Biochemist: The target is a WYL domain-containing protein from the Bacillus cereus group. The site mixes charged side chains, hydrophobic patches and exposed strand backbone, so a binder must cover greasy surface without stranding polar groups. How does a nanobody manage that?

Target sequence: TFNVESIALENKFKHVLPDNASKNISIMERTLSFEVTNHSNFSPFLKEILQGIFAERVYHLTYLKKGEEKALVAQFIRIESKFGQWYAKIFNFETNNVQIIRCDKILSIVETSNINPKNLEELLSYLTTFHRKPDAINFSVIVNQKGKDIFDKENYPSMRMQKENENYIITGYFNKQEFDFISNYFLNFGETIISIQPVMLKELIYNKVLSIKKHLTSLR

Starting nanobody, numbered sequentially like the target: QVQLVESGGGSVQAGGSLRLSCAASGQTLEAYTIGWFRQAPGKEREGVAALRWYNGKTYYADSVKGRFTVSLDNAKNTVYLQMNSLKPEDTALYYCAATNYAKVSVGDIGKYDYWGQGTQVTVSA

This is the structural model for those sequences.
Amino acid sequence: TFNVESIALENKFKHVLPDNASKNISIMERTLSFEVTNHSNFSPFLKEILQGIFAERVYHLTYLKKGEEKALVAQFIRIESKFGQWYAKIFNFETNNVQIIRCDKILSIVETSNINPKNLEELLSYLTTFHRKPDAINFSVIVNQKGKDIFDKENYPSMRMQKENENYIITGYFNKQEFDFISNYFLNFGETIISIQPVMLKELIYNKVLSIKKHLTSLR
Amino acid sequence: QVQLVESGGGSVQAGGSLRLSCAASGQTLEAYTIGWFRQAPGKEREGVAALRWYNGKTYYADSVKGRFTVSLDNAKNTVYLQMNSLKPEDTALYYCAATNYAKVSVGDIGKYDYWGQGTQVTVSA
Repeated sequence: TFNVESIALENKFKHVLPDNASKNISIMERTLSFEVTNHSNFSPFLKEILQGIFAERVYHLTYLKKGEEKALVAQFIRIESKFGQWYAKIFNFETNNVQIIRCDKILSIVETSNINPKNLEELLSYLTTFHRKPDAINFSVIVNQKGKDIFDKENYPSMRMQKENENYIITGYFNKQEFDFISNYFLNFGETIISIQPVMLKELIYNKVLSIKKHLTSLR
Repeated sequence: QVQLVESGGGSVQAGGSLRLSCAASGQTLEAYTIGWFRQAPGKEREGVAALRWYNGKTYYADSVKGRFTVSLDNAKNTVYLQMNSLKPEDTALYYCAATNYAKVSVGDIGKYDYWGQGTQVTVSA
């Protein structure tokens, strides 16, 4: 069961999401579905982080990374709930890139006025521009009209669609830590897919199909 | 990205004083700890002192405690090492360095990613 604080925060988060209603509902449903245990995994800073996003505050923060305390200066952009954990996407002023931190790994945050803050619209634009890592993998997937309908209902800033003759081409990129995400995403397209590049992406999807088939075969 | 430039080195007789400066440039300096290190001829580089930028907390090696003081001038983005009661064994090439590790001891040389070029301090008997 969820505690009252967690439910209240999820409702406020739903209010902040973009006007893509189909995407917002899907995200909230997945988040709600994955919180099957009543863990006290809230960072004590979650309320301050949410306030800081809308107030466009810059923070000096310390956090735990692989057992070591590290420091950085950042603005918070977005809070996400996945698998019973809260994650914050931040703009790191040292790297000028977006990175993700588990909220329960944050040890301290202190507002600073030493750096001019960025407005929220600019920060949201960095989610698409600075999300790409140097070793990101480009992809190209051709789909039919039904695939276009699926893409129109759910797509991400790393992706674009263009008409390709009588079909549609989806191009974009994914980082290596996003293999599970991207393969699940295209698995949902099913038989609407006409072609997939690179071959490695096709293999990721294929392996998920095999795993599901094996599992279903073992059920009574 | 942090860049560091040391200055203020020179020659002085034992018992004298020198003040070294570490001019830092970078957008997020308050995330860093600035350390002072020294390397005498034929010896390994060793930690001398450190200052955590955002809260001003300082740390010293036992060999310099009470004689050396590290301080910060935020307006000039400069960390100073005031060296008093200098001894011939303080003769070394002095470096400043920066780390974004929040907990460091004076001797944690491997955690420092950014280094200056060094400034020579010579203490004659």

Structural biologist: All structures and effects here are computed predictions, and real binding may differ. Each mutant is compared with the template, meaning the best design so far.

Biochemist: Binder Y32, in CDR1, lies against target E94 and hydrogen-bonds to it. Is Y32R favourable or unfavourable for binding?

Structural biologist: Unfavourable, as predicted. The mutant has no reliable bound arrangement. Arginine could in principle pair with glutamate, but that apparently cannot substitute for the aromatic ring.

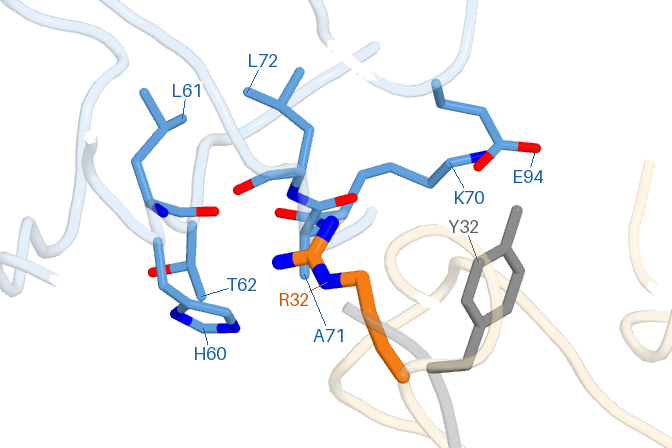
Y32R overlaid on the template's pose near target K70, A71 and E94, with the old side chain gray, the new one orange and target residues blue. Dashes in these pictures mark polar contacts in a single prediction; the text follows the consensus of the predictions, so the two can differ.

Biochemist: Binder T28, also in CDR1, contacts target V73, F93 and E94, with a hydrogen bond to E94. Is binding lost with T28A?

Structural biologist: No, a gain is predicted, and this becomes the template. Alanine keeps all three neighbours without the hydrogen bond, though binder E30 slips off target V73. A smaller side chain probably fits this spot more comfortably.

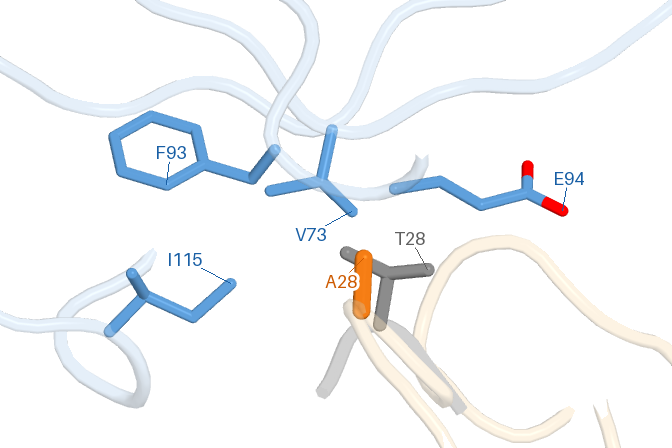
T28A beside target V73, F93 and E94.

Biochemist: In CDR3, binder N100 shares a backbone hydrogen bond with target A71. Is binding better after N100R, or not?

Structural biologist: Not better; it is modelled as about unchanged, so the template stays. Arginine adds a hydrogen bond to target A71 and a salt bridge to E94, but approaches the positive K70, while binder A102 leaves target T62. These effects may cancel.

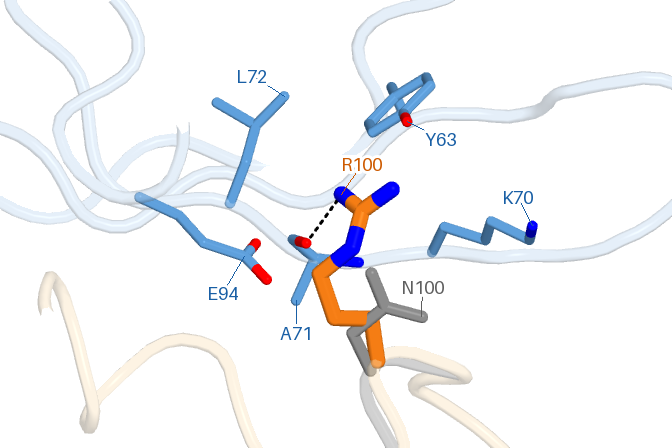
N100R among target K70, A71 and E94.

Biochemist: Binder A102, in CDR3, touches target T62, E69 and K70, pairing backbones with E69. Say we introduce A102V. Gain, loss, or no real change?

Structural biologist: A predicted gain, and we carry it forward. Valine keeps those contacts and reaches target A71, so its two extra methyl groups probably fill spare room. Elsewhere, binder E30 regains target V73 but stops packing against target N114, and binder Q27 loses contact with target E94.

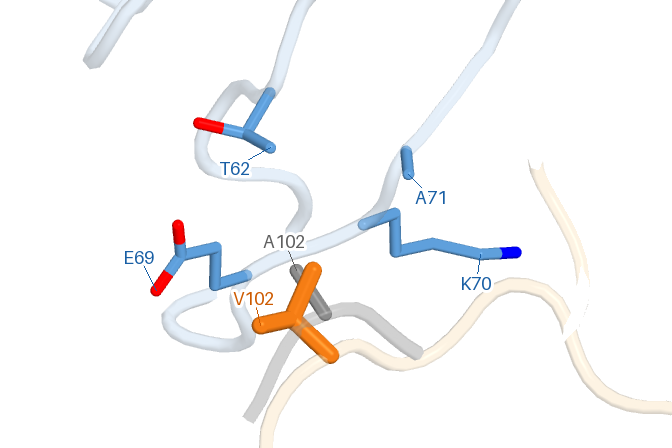
A102V against target T62, E69, K70 and A71.

Biochemist: Binder Y114, in CDR3, hydrogen-bonds to target E94. Would you call Y114F favourable or unfavourable?

Structural biologist: Neither; the prediction looks neutral, and tyrosine stays. Phenylalanine lacks the hydroxyl and only grazes target E94, suggesting that this hydrogen bond contributes little.

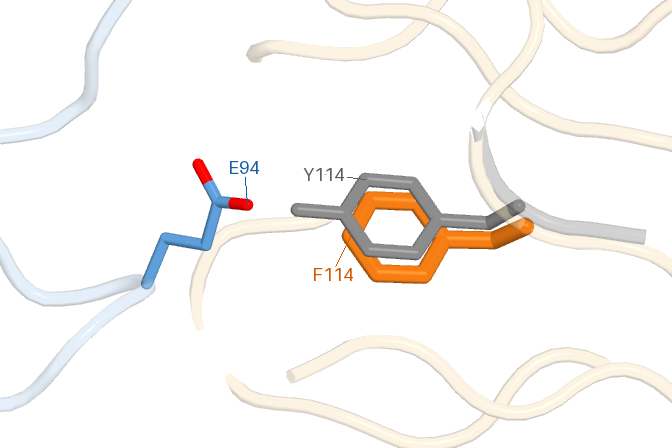
Y114F near target E94.

Biochemist: With valine now in the template, binder N100 still bonds to the backbone of target A71. Is binding lost with N100R here?

Structural biologist: No, it is expected to be preserved, and the template stands. Arginine again bonds to target A71 and bridges to E94, now resting against the like-charged K70, while binder V102 loses target T62. Attraction and repulsion seem to balance again.

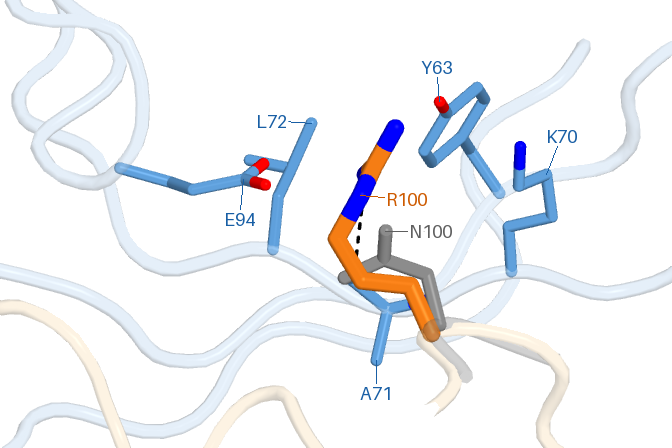
N100R with target K70, A71 and E94 around it.

Biochemist: Binder E30, in CDR1, rests against target V73 and T112 and hydrogen-bonds to target T112 and N114. Is binding better after E30R, or not?

Structural biologist: It is predicted to be far worse, with no dependable placement on the target. Glutamate accepts hydrogen bonds, whereas arginine is a longer, positively charged donor that probably cannot serve the same partners.

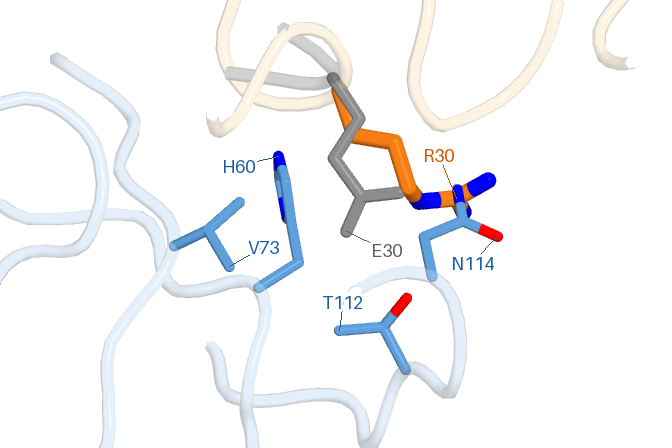
E30R near target H60, V73, T112 and N114.

Biochemist: Binder Y32 still offers target E94 both packing and a hydrogen bond. Suppose we make Y32F. Gain, loss, or no real change?

Structural biologist: A computed gain, making this the template. The ring still lies against target E94, and binder Y114 now packs there too, although binder V102 loses target T62. The ring seems to be what matters; the hydroxyl may cost more to strip of water than its bond repays.

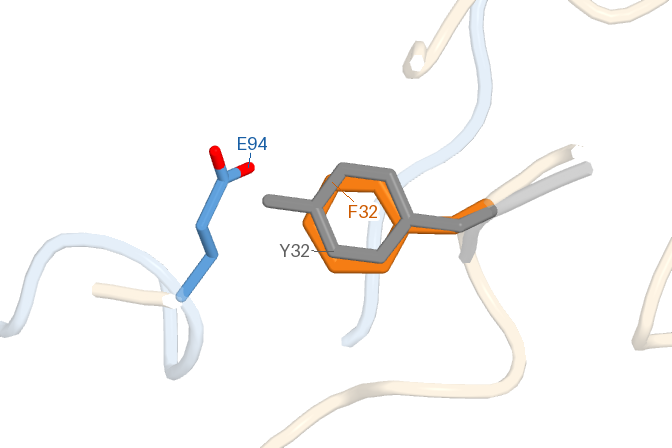
Y32F beside target E94.

Biochemist: Binder N100 now hydrogen-bonds to target E94 as well as the A71 backbone. Is N100D favourable or unfavourable?

Structural biologist: Unfavourable, by prediction. Aspartate keeps the backbone bond and forms a salt bridge with target K70, but loses the bond to E94, and binder Y114 stops packing there. Between a lysine and a glutamate, either charge probably attracts one neighbour and repels the other.

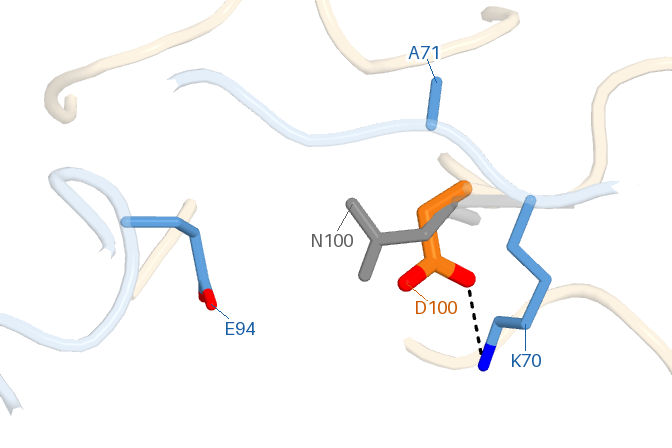
N100D among target K70, A71 and E94.

Biochemist: Binder A28 nestles against target V73, F93 and E94. Is binding lost with A28I?

Structural biologist: Yes, predicted binding declines sharply. Isoleucine keeps those contacts and adds target I115, but binder A31 comes off target A71. The extra bulk may prop the loop away from the surface.

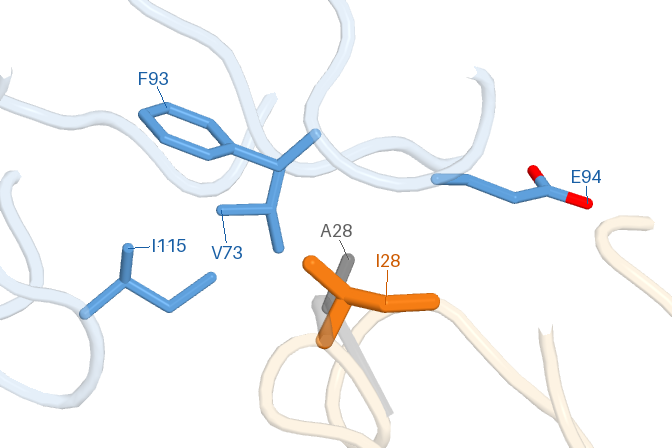
A28I beside target V73, F93, E94 and I115.

Biochemist: Binder F32 leans on target E94. Does F32N improve binding, or not?

Structural biologist: No, it is modelled as far worse, and no convincing complex emerges. As with arginine, a side chain capable of hydrogen bonding seems a poor exchange for the ring's broad packing surface.

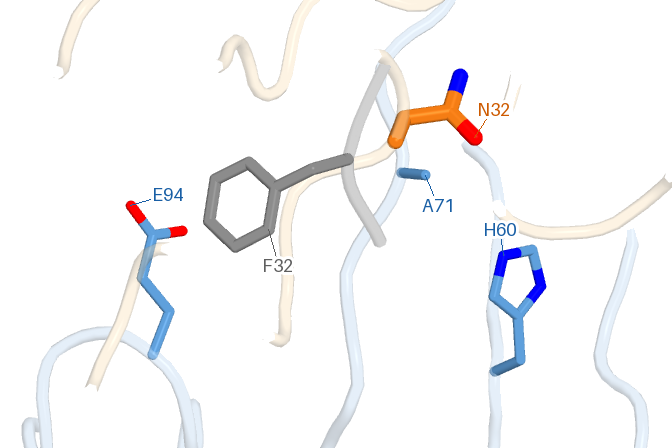
F32N overlaid on the template's pose near target H60, A71 and E94.

Biochemist: Binder A31, in CDR1, touches target A71 and L72. Say we build in A31N. Gain, loss, or no real change?

Structural biologist: A large predicted loss, with the binding geometry left uncertain. The methyl group probably occupies a snug hydrophobic spot that cannot take a larger, polar amide.

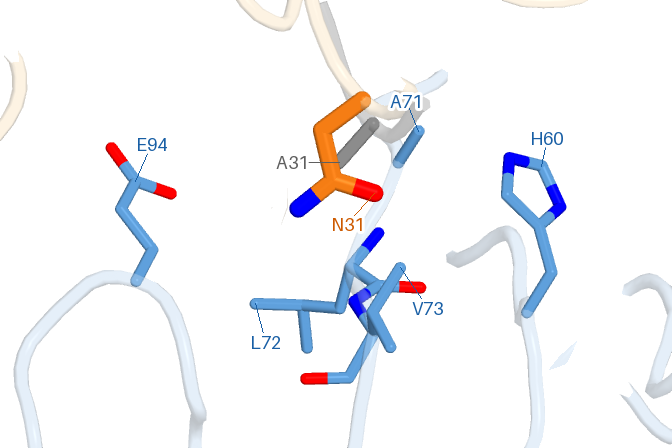
A31N near target A71, L72 and V73.

Biochemist: Binder K111, in CDR3, forms a salt bridge with target E68. Is K111N favourable or unfavourable?

Structural biologist: Strongly unfavourable in the prediction, which cannot place the nanobody reliably. Asparagine has neither lysine's charge nor its reach, so I infer that this bridge helps anchor the loop.

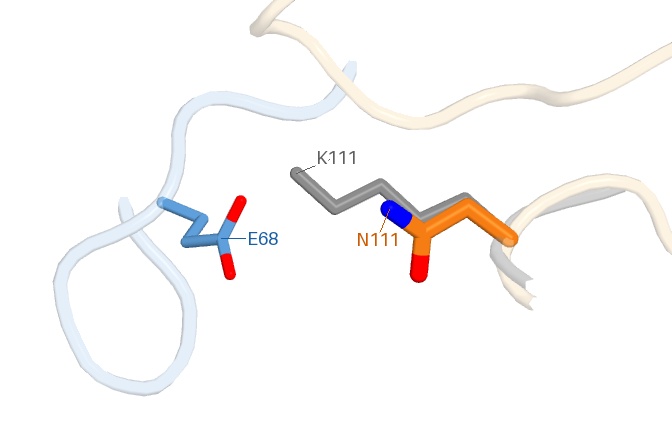
K111N overlaid on the template's pose near target E68.

Biochemist: Binder V102 contacts target E69, K70 and A71 and pairs with the E69 backbone. Is binding lost with V102Y?

Structural biologist: Yes, a steep decline is expected. Tyrosine keeps the backbone bond but trades target A71 for T62. Binder K103 gains a salt bridge to target E69, binder E30 shifts its packing from target H60 to N114, and binder Y114 stops packing against target E94. Such scattered changes suggest that the ring is too large and shifts the whole interface.

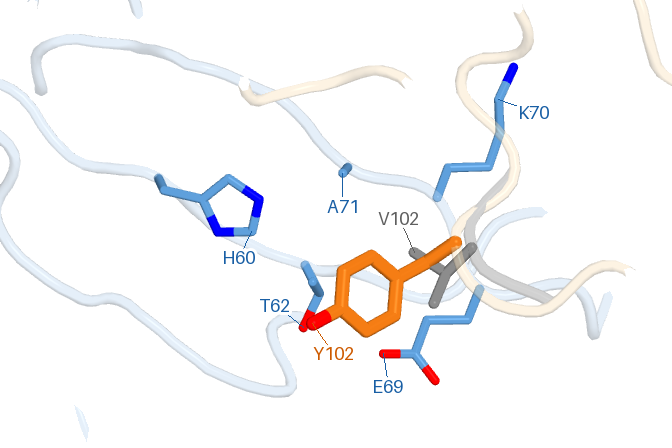
V102Y with target T62, E69, K70 and A71.

Biochemist: Binder E30 now touches target H60, V73 and T112, and hydrogen-bonds to target T112, N114 and, through its backbone, H60. Is binding better after E30Y, or not?

Structural biologist: It is predicted to be worse. Tyrosine still lies against target H60 and V73, but all those hydrogen bonds disappear. Packing alone apparently cannot replace them.

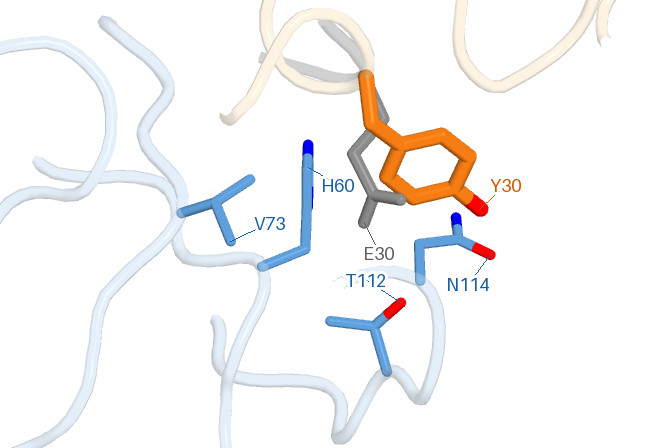
E30Y beside target H60, V73, T112 and N114.

Biochemist: Back to binder A28, against target V73, F93 and E94. Suppose we make A28N. Gain, loss, or no real change?

Structural biologist: A large computed loss. Asparagine touches the same residues, so the contacts do not explain it. Crowding would fit, since threonine and isoleucine also fare worse than alanine.

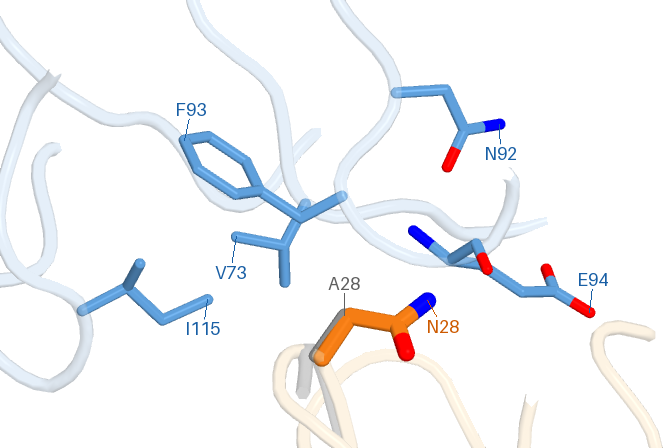
A28N among target V73, F93 and E94.

Biochemist: Binder Y114 both packs against target E94 and hydrogen-bonds to it. Is Y114E favourable or unfavourable?

Structural biologist: Unfavourable, as modelled. Glutamate makes no lasting contact with the target. Since phenylalanine is tolerated in an earlier template, the likely cost is losing the ring or bringing negative charge near target E94.

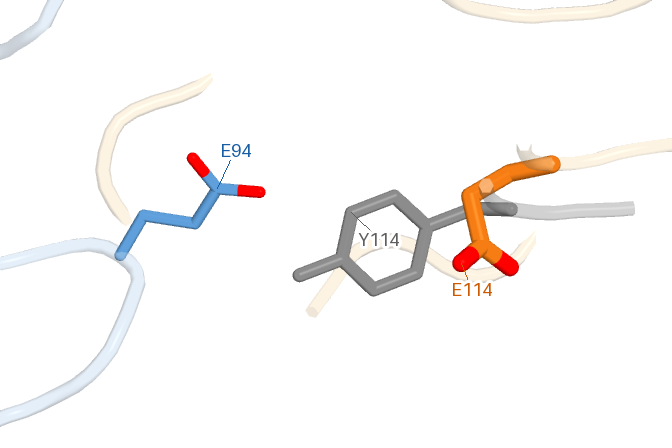
Y114E near target E94.

Biochemist: Which design comes out best overall?

Structural biologist: The one carrying T28A, Y32F and A102V. It is predicted to bind far better than the starting nanobody, with moderate confidence in the modelled interface.

Its sequence: QVQLVESGGGSVQAGGSLRLSCAASGQALEAFTIGWFRQAPGKEREGVAALRWYNGKTYYADSVKGRFTVSLDNAKNTVYLQMNSLKPEDTALYYCAATNYVKVSVGDIGKYDYWGQGTQVTVSA

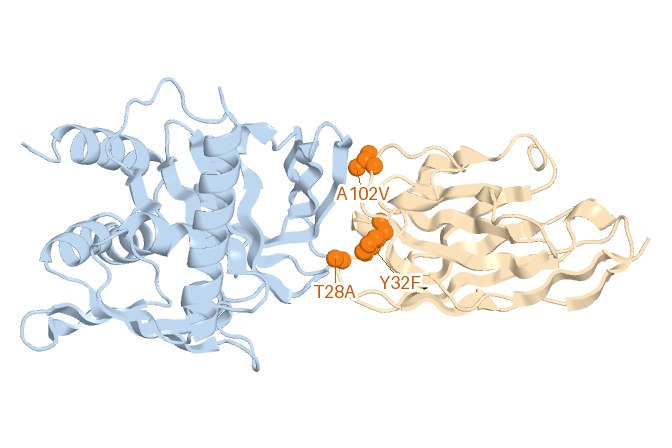
The final complex, with the target pale blue, the binder pale orange and the side chains changed from the start as orange spheres.

Biochemist: So what does this target want from a binder?

Structural biologist: The predictions favour a close fit by CDR1 and CDR3. In CDR1, that means alanine at binder position 28, against target V73 and F93, and at 31, against target A71 and L72. Glutamate suits position 30, hydrogen-bonding to target T112 and N114, and phenylalanine suits 32, lying on target E94.

In CDR3, binder positions 100 and 102 pair with the backbone of target A71 and E69. Neutral asparagine serves at 100, where arginine adds nothing, and medium-sized valine is preferred at 102. The predictions also favour lysine at 111 for target E68 and an aromatic ring at binder position 114.

They argue against enlarging either alanine, placing a bulky ring at 102, or giving up the glutamate at 30, the ring at 32 or the lysine at 111. They also disfavour acidic side chains at binder positions 100 and 114, near target E94.